# An antibody Fv against ribosomal protein uL23

## The starting design and how it sits

We begin with an antibody Fv, a pair of heavy and light variable domains, set against the archaeal large ribosomal subunit protein uL23. Every structure and binding effect described here comes from computation rather than experiment.

Target: MKDIYKILKYPLTTEKAVRSVEAENTLIFAVSKSSNKKEIKWAIEKEYKVKVKGVRTNIDMKGIKKAYIKLDQSTPAVDITSKLGLI

Starting design: VH: EVQLVESGGGLIQPGGSLRLSCAASGLTVSNVAMSWVRQAPGKGLEWVSVISPSGSTHYADSVKGRFTISRDNSKNTLYLQMNSLRAEDTAVYYCARDIGYFDSWGQGTLVTVSS VL: DIQMTQSPSSLSASVGDRVTITCQASQDIDYMRNWYQQKPGKAPKLLIYDASTLKTGVPSRFSGSGSGTDFTFTISSLQPEDIATYYCQQGNLSVATFGQGTRLEIK

Numbering runs sequentially along each chain, and antibody residues are labelled heavy or light.

The heavy chain reaches the target's C-terminal end, where heavy N31 rests on K83, heavy V32 on L84, and heavy R97 hydrogen-bonds to the backbone of L84 and G85. In CDR-H2, heavy S52 hydrogen-bonds to target Y5 and heavy P53 lies against target E47.

The light chain covers the target strand bearing K9 and Y10. Light D30 and D50 form salt bridges with K9, while light M32, light Y49 and heavy Y101 gather around Y10. Light L93 and S94 lean on target Y5.

Each round mutates the working design, the best so far, and is compared with it.

## The heavy loops and the target's C-terminal end

Round 1 makes heavy G26T, N31I and V32L. The glycine grazes target G85, while the other two rest on target K83 and L84. Predicted affinity is essentially unchanged, so we keep the starting design. Heavy T26 finds no lasting contact, and I31 and L32 keep their predecessors' partners. Extra hydrocarbon seems to add little here.

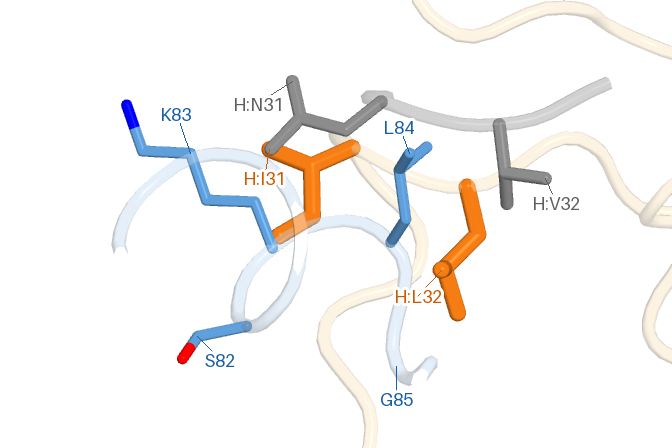
Heavy N31I and V32L beside target K83 and L84, with old side chains gray, new ones orange and target residues blue. Each close-up shows one of several predicted models, with close polar atoms joined by dashes; the discussion ignores those that don't recur across predictions.

Round 2 brings heavy I99L and F102L in CDR-H3. Heavy I99 only brushes target K9, Y10, P11 and L86, and F102 has no steady partner. The pair is predicted to bind better and becomes the working design. Heavy L99 settles on target P11, while L102 still makes no lasting contact. Heavy T28 also gains target K83, and heavy P53 gains target Y48. Leucine's branching may fit better at 99, though neither mutation is tested alone.

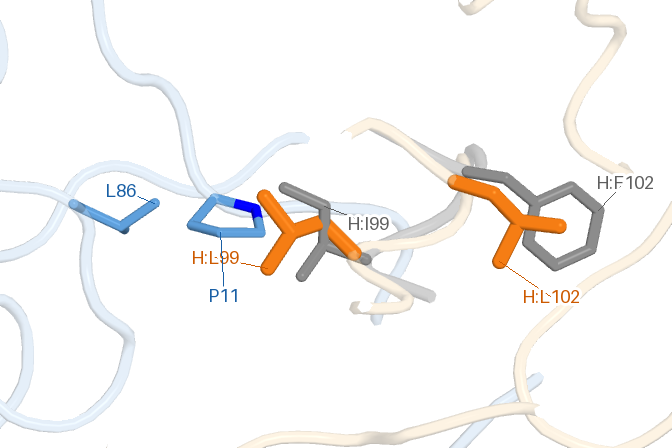
Heavy I99L and F102L with target P11 and L86.

Round 3 tries heavy N31D, at the residue lying against target K83. Predicted affinity rises, and we carry it forward. The aspartate stays on K83 as the pose shifts. Heavy S52 trades its hydrogen bond from target Y5 to E47, heavy L99 reaches target L84, light N92 meets target K9, and heavy T28 lets go of K83. A negative charge near lysine plausibly helps, although no salt bridge appears.

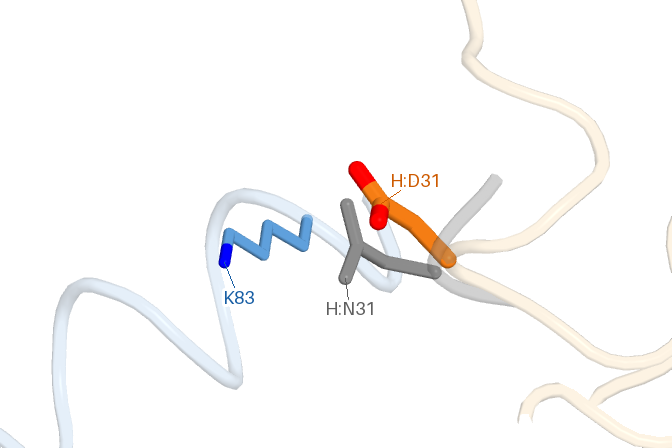
Heavy N31D next to target K83.

## Around the rim and within the CDR3 loops

Round 4 combines heavy P53K with light D30E. The proline sits on target E47, and the aspartate now just skims target K9, Y10, V31 and I64. The variant is expected to reduce affinity sharply and is dropped. It has no reliable pose, so we cannot read new contacts. Losing proline's rigidity may unsettle CDR-H2, but either mutation could be responsible.

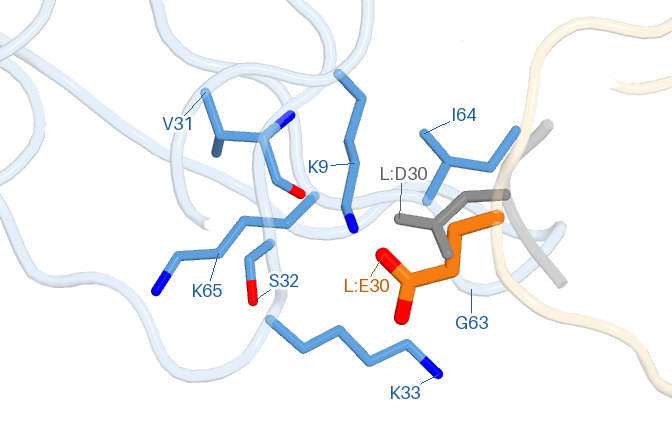
Light D30E near target K9, V31, S32 and K33.

In round 5 we have heavy D31K, on target K83, and heavy G100E, which replaces a glycine grazing target Y10. This is predicted to bind far worse, again without a dependable pose. Lysine facing lysine could repel, and glutamate may not fit where glycine did.

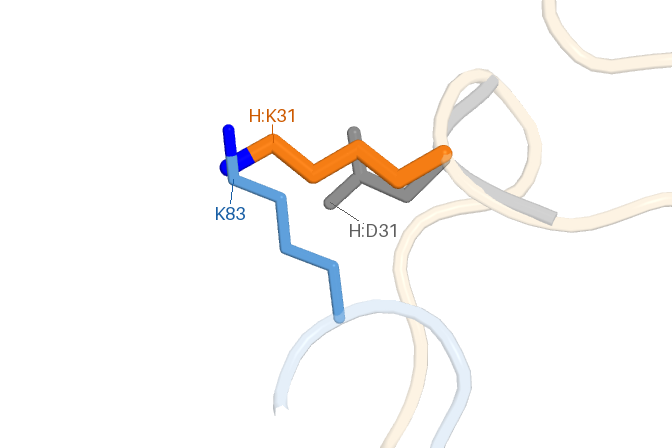
Heavy D31K near target K83, with the variant laid onto the earlier design's pose.

Round 6 changes heavy D98N, heavy D103N and light V95T, none of which steadily touches the target. Predicted affinity rises greatly, giving us a new working design. The replacements make no lasting contact either, but light L93 gains target P11. Removing two negative charges or subtly reshaping the loops might help; the contacts alone do not explain so large a gain.

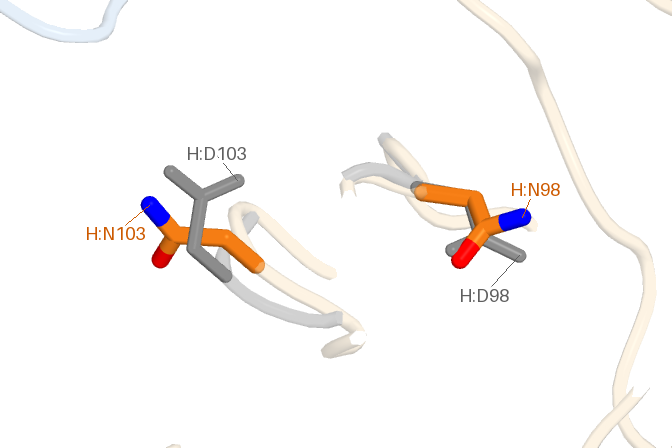
Heavy D98N and D103N, with no target residue close enough to be drawn.

Round 7 is light G91M, at a CDR-L3 glycine that lightly touches target Y10. It is far inferior by the score, and the glycine stays. Methionine finds no steady partner on the target. Perhaps the loop needs glycine's small size or backbone freedom.

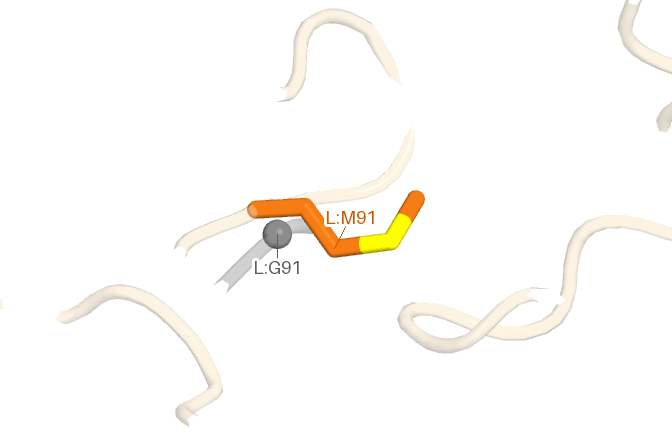
Light G91M, with no target residue near enough to be shown.

## Around target Y5 and E47

Round 8 makes heavy A33L, where alanine just reaches target Y5. The result is predicted to bind much worse and is set aside. Leucine does press against Y5, so a new contact need not be a gain. Its bulk probably crowds a spot that suits alanine.

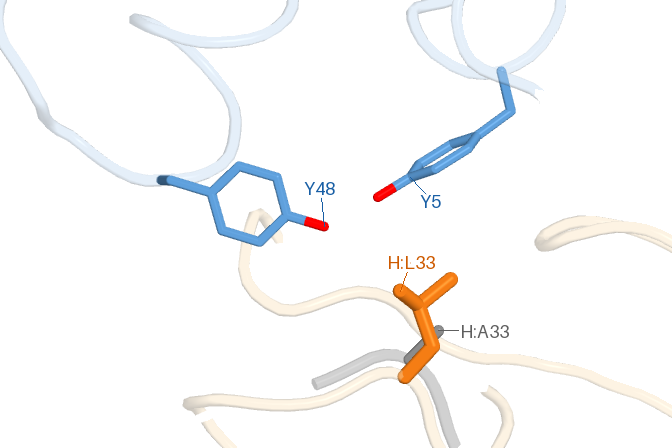
Heavy A33L with target Y5 and Y48.

Round 9 tests heavy S52Y. The serine lies against target Y5 and hydrogen-bonds to target E47. Predicted affinity falls steeply, so we keep serine. Tyrosine retains Y5 but loses the E47 bond, and heavy H58 loses its bond to target D3. New contacts from heavy R97 to target L84 and light D30 to target K33 do not compensate. The ring is likely too large for this space.

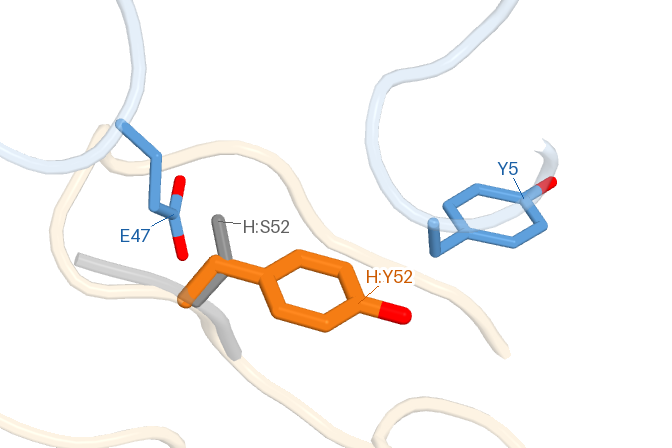
Heavy S52Y beside target Y5 and E47.

Round 10 joins heavy D31N, heavy S54N and light G91K. Heavy D31 rests on target K83, heavy S54 bonds to target E47 through both backbone and side chain, and light G91 brushes target Y10. The combination is far inferior by the score. Heavy N31 keeps K83, heavy N54 keeps a hydrogen bond to E47, and light K91 has no steady partner. The pose shifts, drawing heavy V2 and T28 onto the target's C-terminal end while heavy H58 leaves target D3 and Y5. Giving up the aspartate and giving up the glycine are both suspects, given rounds 3 and 7.

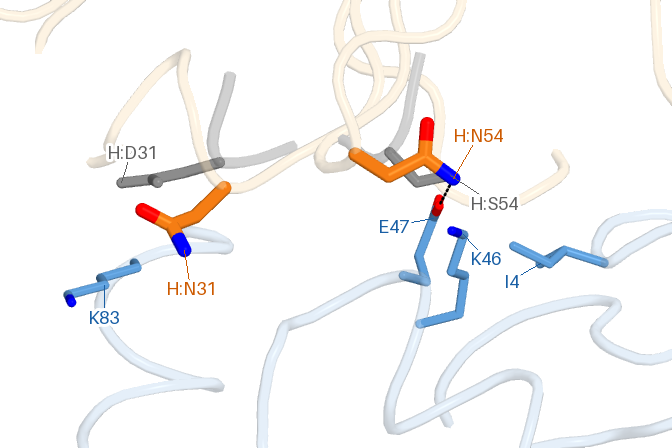
Heavy S54N and D31N with target I4, K46, E47 and K83.

## CDR-L3 and the heavy loops together

Round 11 makes heavy P53K, heavy H58F and light L93E. The proline touches target E47, and the histidine bonds to target D3 and rests on Y5. Light L93 now nestles among target Y5, L8, K9, Y10 and P11, with a backbone-to-backbone hydrogen bond to K9. This set is expected to reduce affinity greatly, and no convincing pose emerges. Burying a charge in the leucine's largely nonpolar niche is one likely cost.

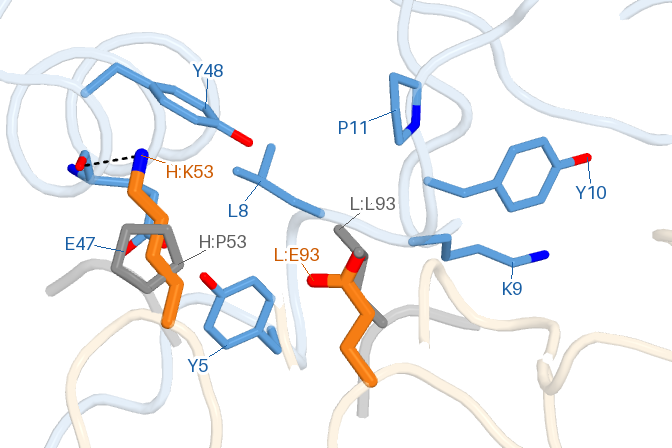
Light L93E and heavy P53K with target Y5, L8 through P11, E47 and Y48.

Round 12 pairs heavy R97D with heavy L99K. The arginine skims target L84 and G85, and the leucine lies on target L84 and L86. The pair is predicted to bind worse and is not kept. Heavy D97 has no steady contact, while heavy K99 bonds to the backbone of L84 and G85 and rests on G85 and L86. Those bonds may not repay the loss of leucine against leucine, or of the arginine.

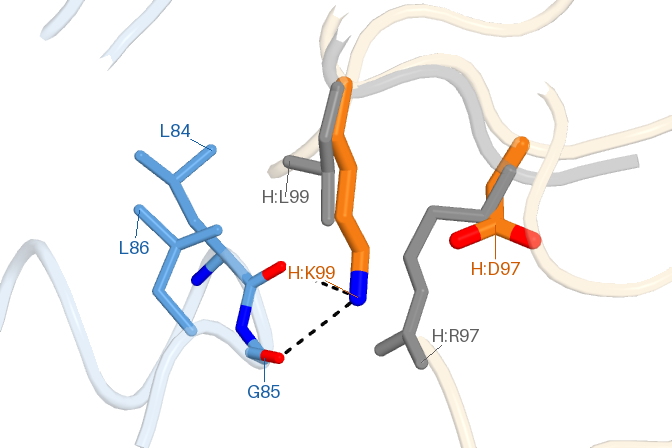
Heavy L99K and R97D beside target L84, G85 and L86.

Round 13 brings heavy P53D, light I29Q and light L93Y. The proline lies on target E47, the isoleucine has no steady partner, and the leucine fills its niche between target Y5 and P11. Predicted affinity drops heavily, and the pose is uncertain. Aspartate could repel E47 and tyrosine could overfill the niche, but we cannot separate the effects.

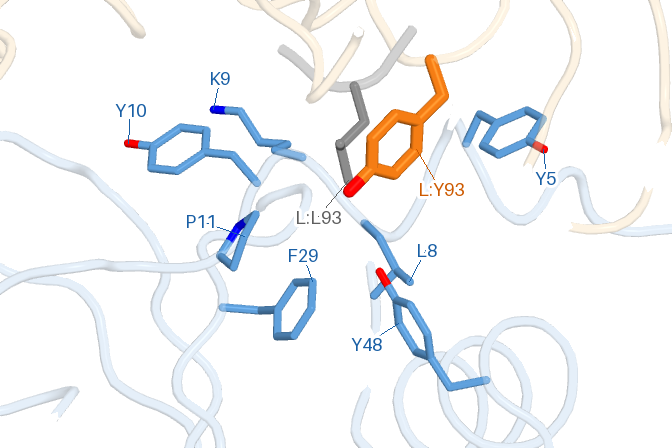
Light L93Y among target Y5, L8 through P11, F29 and Y48.

Round 14 uses light L93Y in that same niche, with heavy L99E on target L84 and L86 and light D30N on target K9. It is predicted to bind far worse, with no trustworthy pose. Besides the tyrosine's bulk, it puts charge on a nonpolar patch and removes an acid beside a lysine, any of which could hurt.

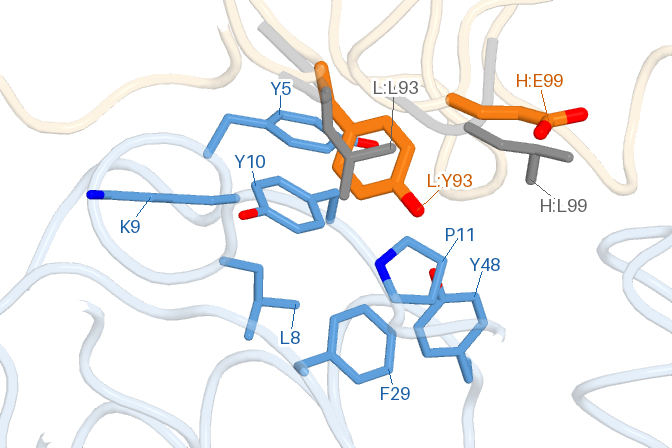
Light L93Y and heavy L99E, with target Y5, L8 through P11, F29 and Y48.

## CDR-H2 and the light loops

Round 15 is heavy S54P, replacing the serine that touches and hydrogen-bonds to target E47. It is expected to enhance affinity and joins the working design. Proline rests on E47 without those bonds. Heavy S52 also loses its E47 bond, while heavy R97 gains one to the backbone of target L84. Consecutive prolines may stiffen the loop in a suitable shape, outweighing the lost bonds.

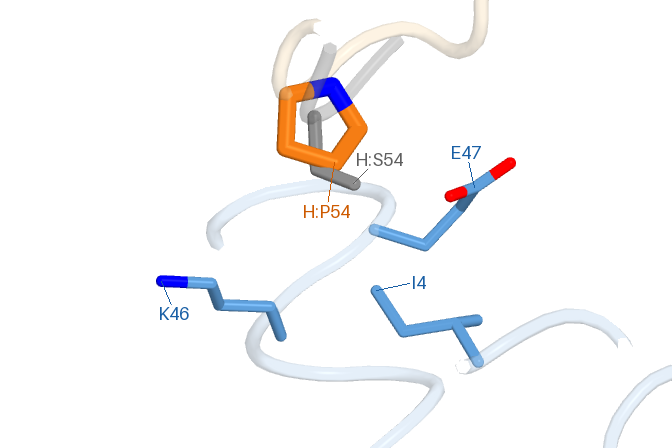
Heavy S54P with target I4, K46 and E47.

Round 16 combines heavy P53R, on target E47, with light L93I, in the niche from target Y5 to P11. It is far inferior by the score and is dropped. Arginine bonds to the E47 backbone and touches target Y48, but sits near the like charge of target K83. Isoleucine keeps only Y5, losing the backbone bond to K9. The pose shifts, and although light D30 regains its salt bridge with target K9, heavy L99 leaves target L84. Both repulsion and a poorer fit in the niche may contribute.

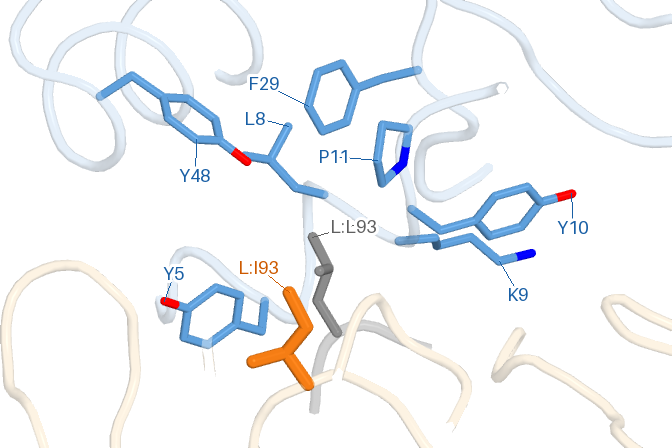
Light L93I among target Y5, L8 through P11, F29 and Y48.

Round 17 makes light Y31I, at a tyrosine grazing target Y10, and light L93E in the leucine's niche. Predicted affinity falls a long way, and no reliable pose is found. As in round 11, a buried glutamate is a plausible cause, though it is not isolated.

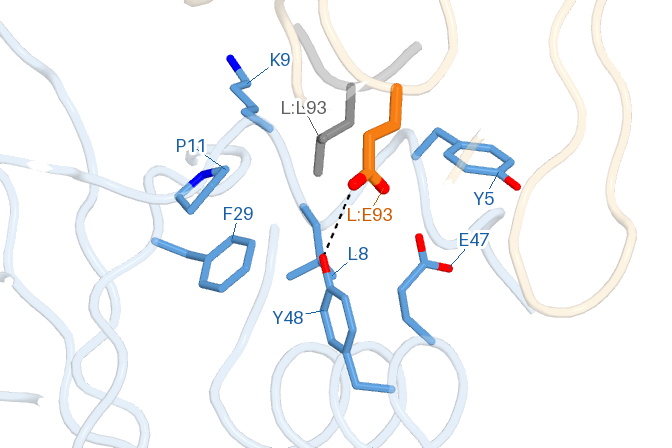
Light L93E with target Y5, L8, K9, P11 and F29.

## What the target asks of a binder

The best design overall comes from round 15. It carries heavy N31D, S54P, D98N, I99L, F102L and D103N, plus light V95T. Its modelled interface is confident, and it is predicted to bind far better than the start.

Final design: VH: EVQLVESGGGLIQPGGSLRLSCAASGLTVSDVAMSWVRQAPGKGLEWVSVISPPGSTHYADSVKGRFTISRDNSKNTLYLQMNSLRAEDTAVYYCARNLGYLNSWGQGTLVTVSS VL: DIQMTQSPSSLSASVGDRVTITCQASQDIDYMRNWYQQKPGKAPKLLIYDASTLKTGVPSRFSGSGSGTDFTFTISSLQPEDIATYYCQQGNLSTATFGQGTRLEIK

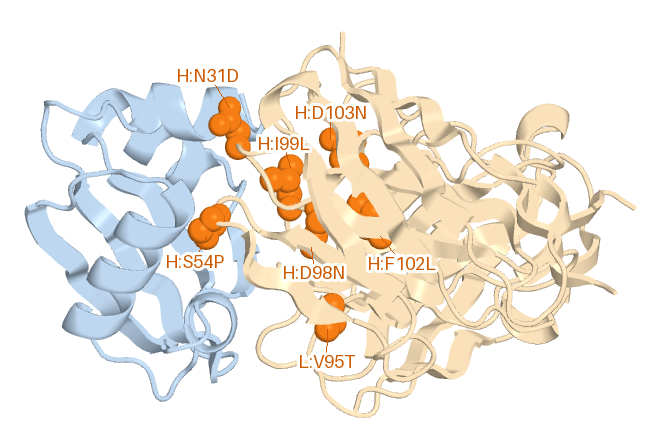
The final complex, with the target pale blue, the binder pale orange and side chains that differ from the start as orange spheres.

The predictions favor leucine at light 93, set among target Y5 and L8 through P11 with its backbone bonded to K9. Every variant replacing it fares far worse, though each carries other mutations too. Around it, light D30 and N92 meet target K9, light M32 covers Y10, light S94 touches Y5 and light Y49 touches T13.

At the target's C-terminal end, they favor aspartate at heavy 31 beside K83, nonpolar heavy V32 and L99 against L84, with L99 also reaching L86, and heavy R97 bonded to the L84 backbone. Against target E47, they favor prolines at heavy 53 and 54. Neutral asparagines at heavy 98 and 103 with threonine at light 95 help as a group, without steady target contact.

What the predictions disfavor most clearly is bulk at heavy A33, heavy S52 and light G91. With less certainty, they also advise against charge at heavy 53, heavy 99 or light 93, and against a positive side chain facing target K83.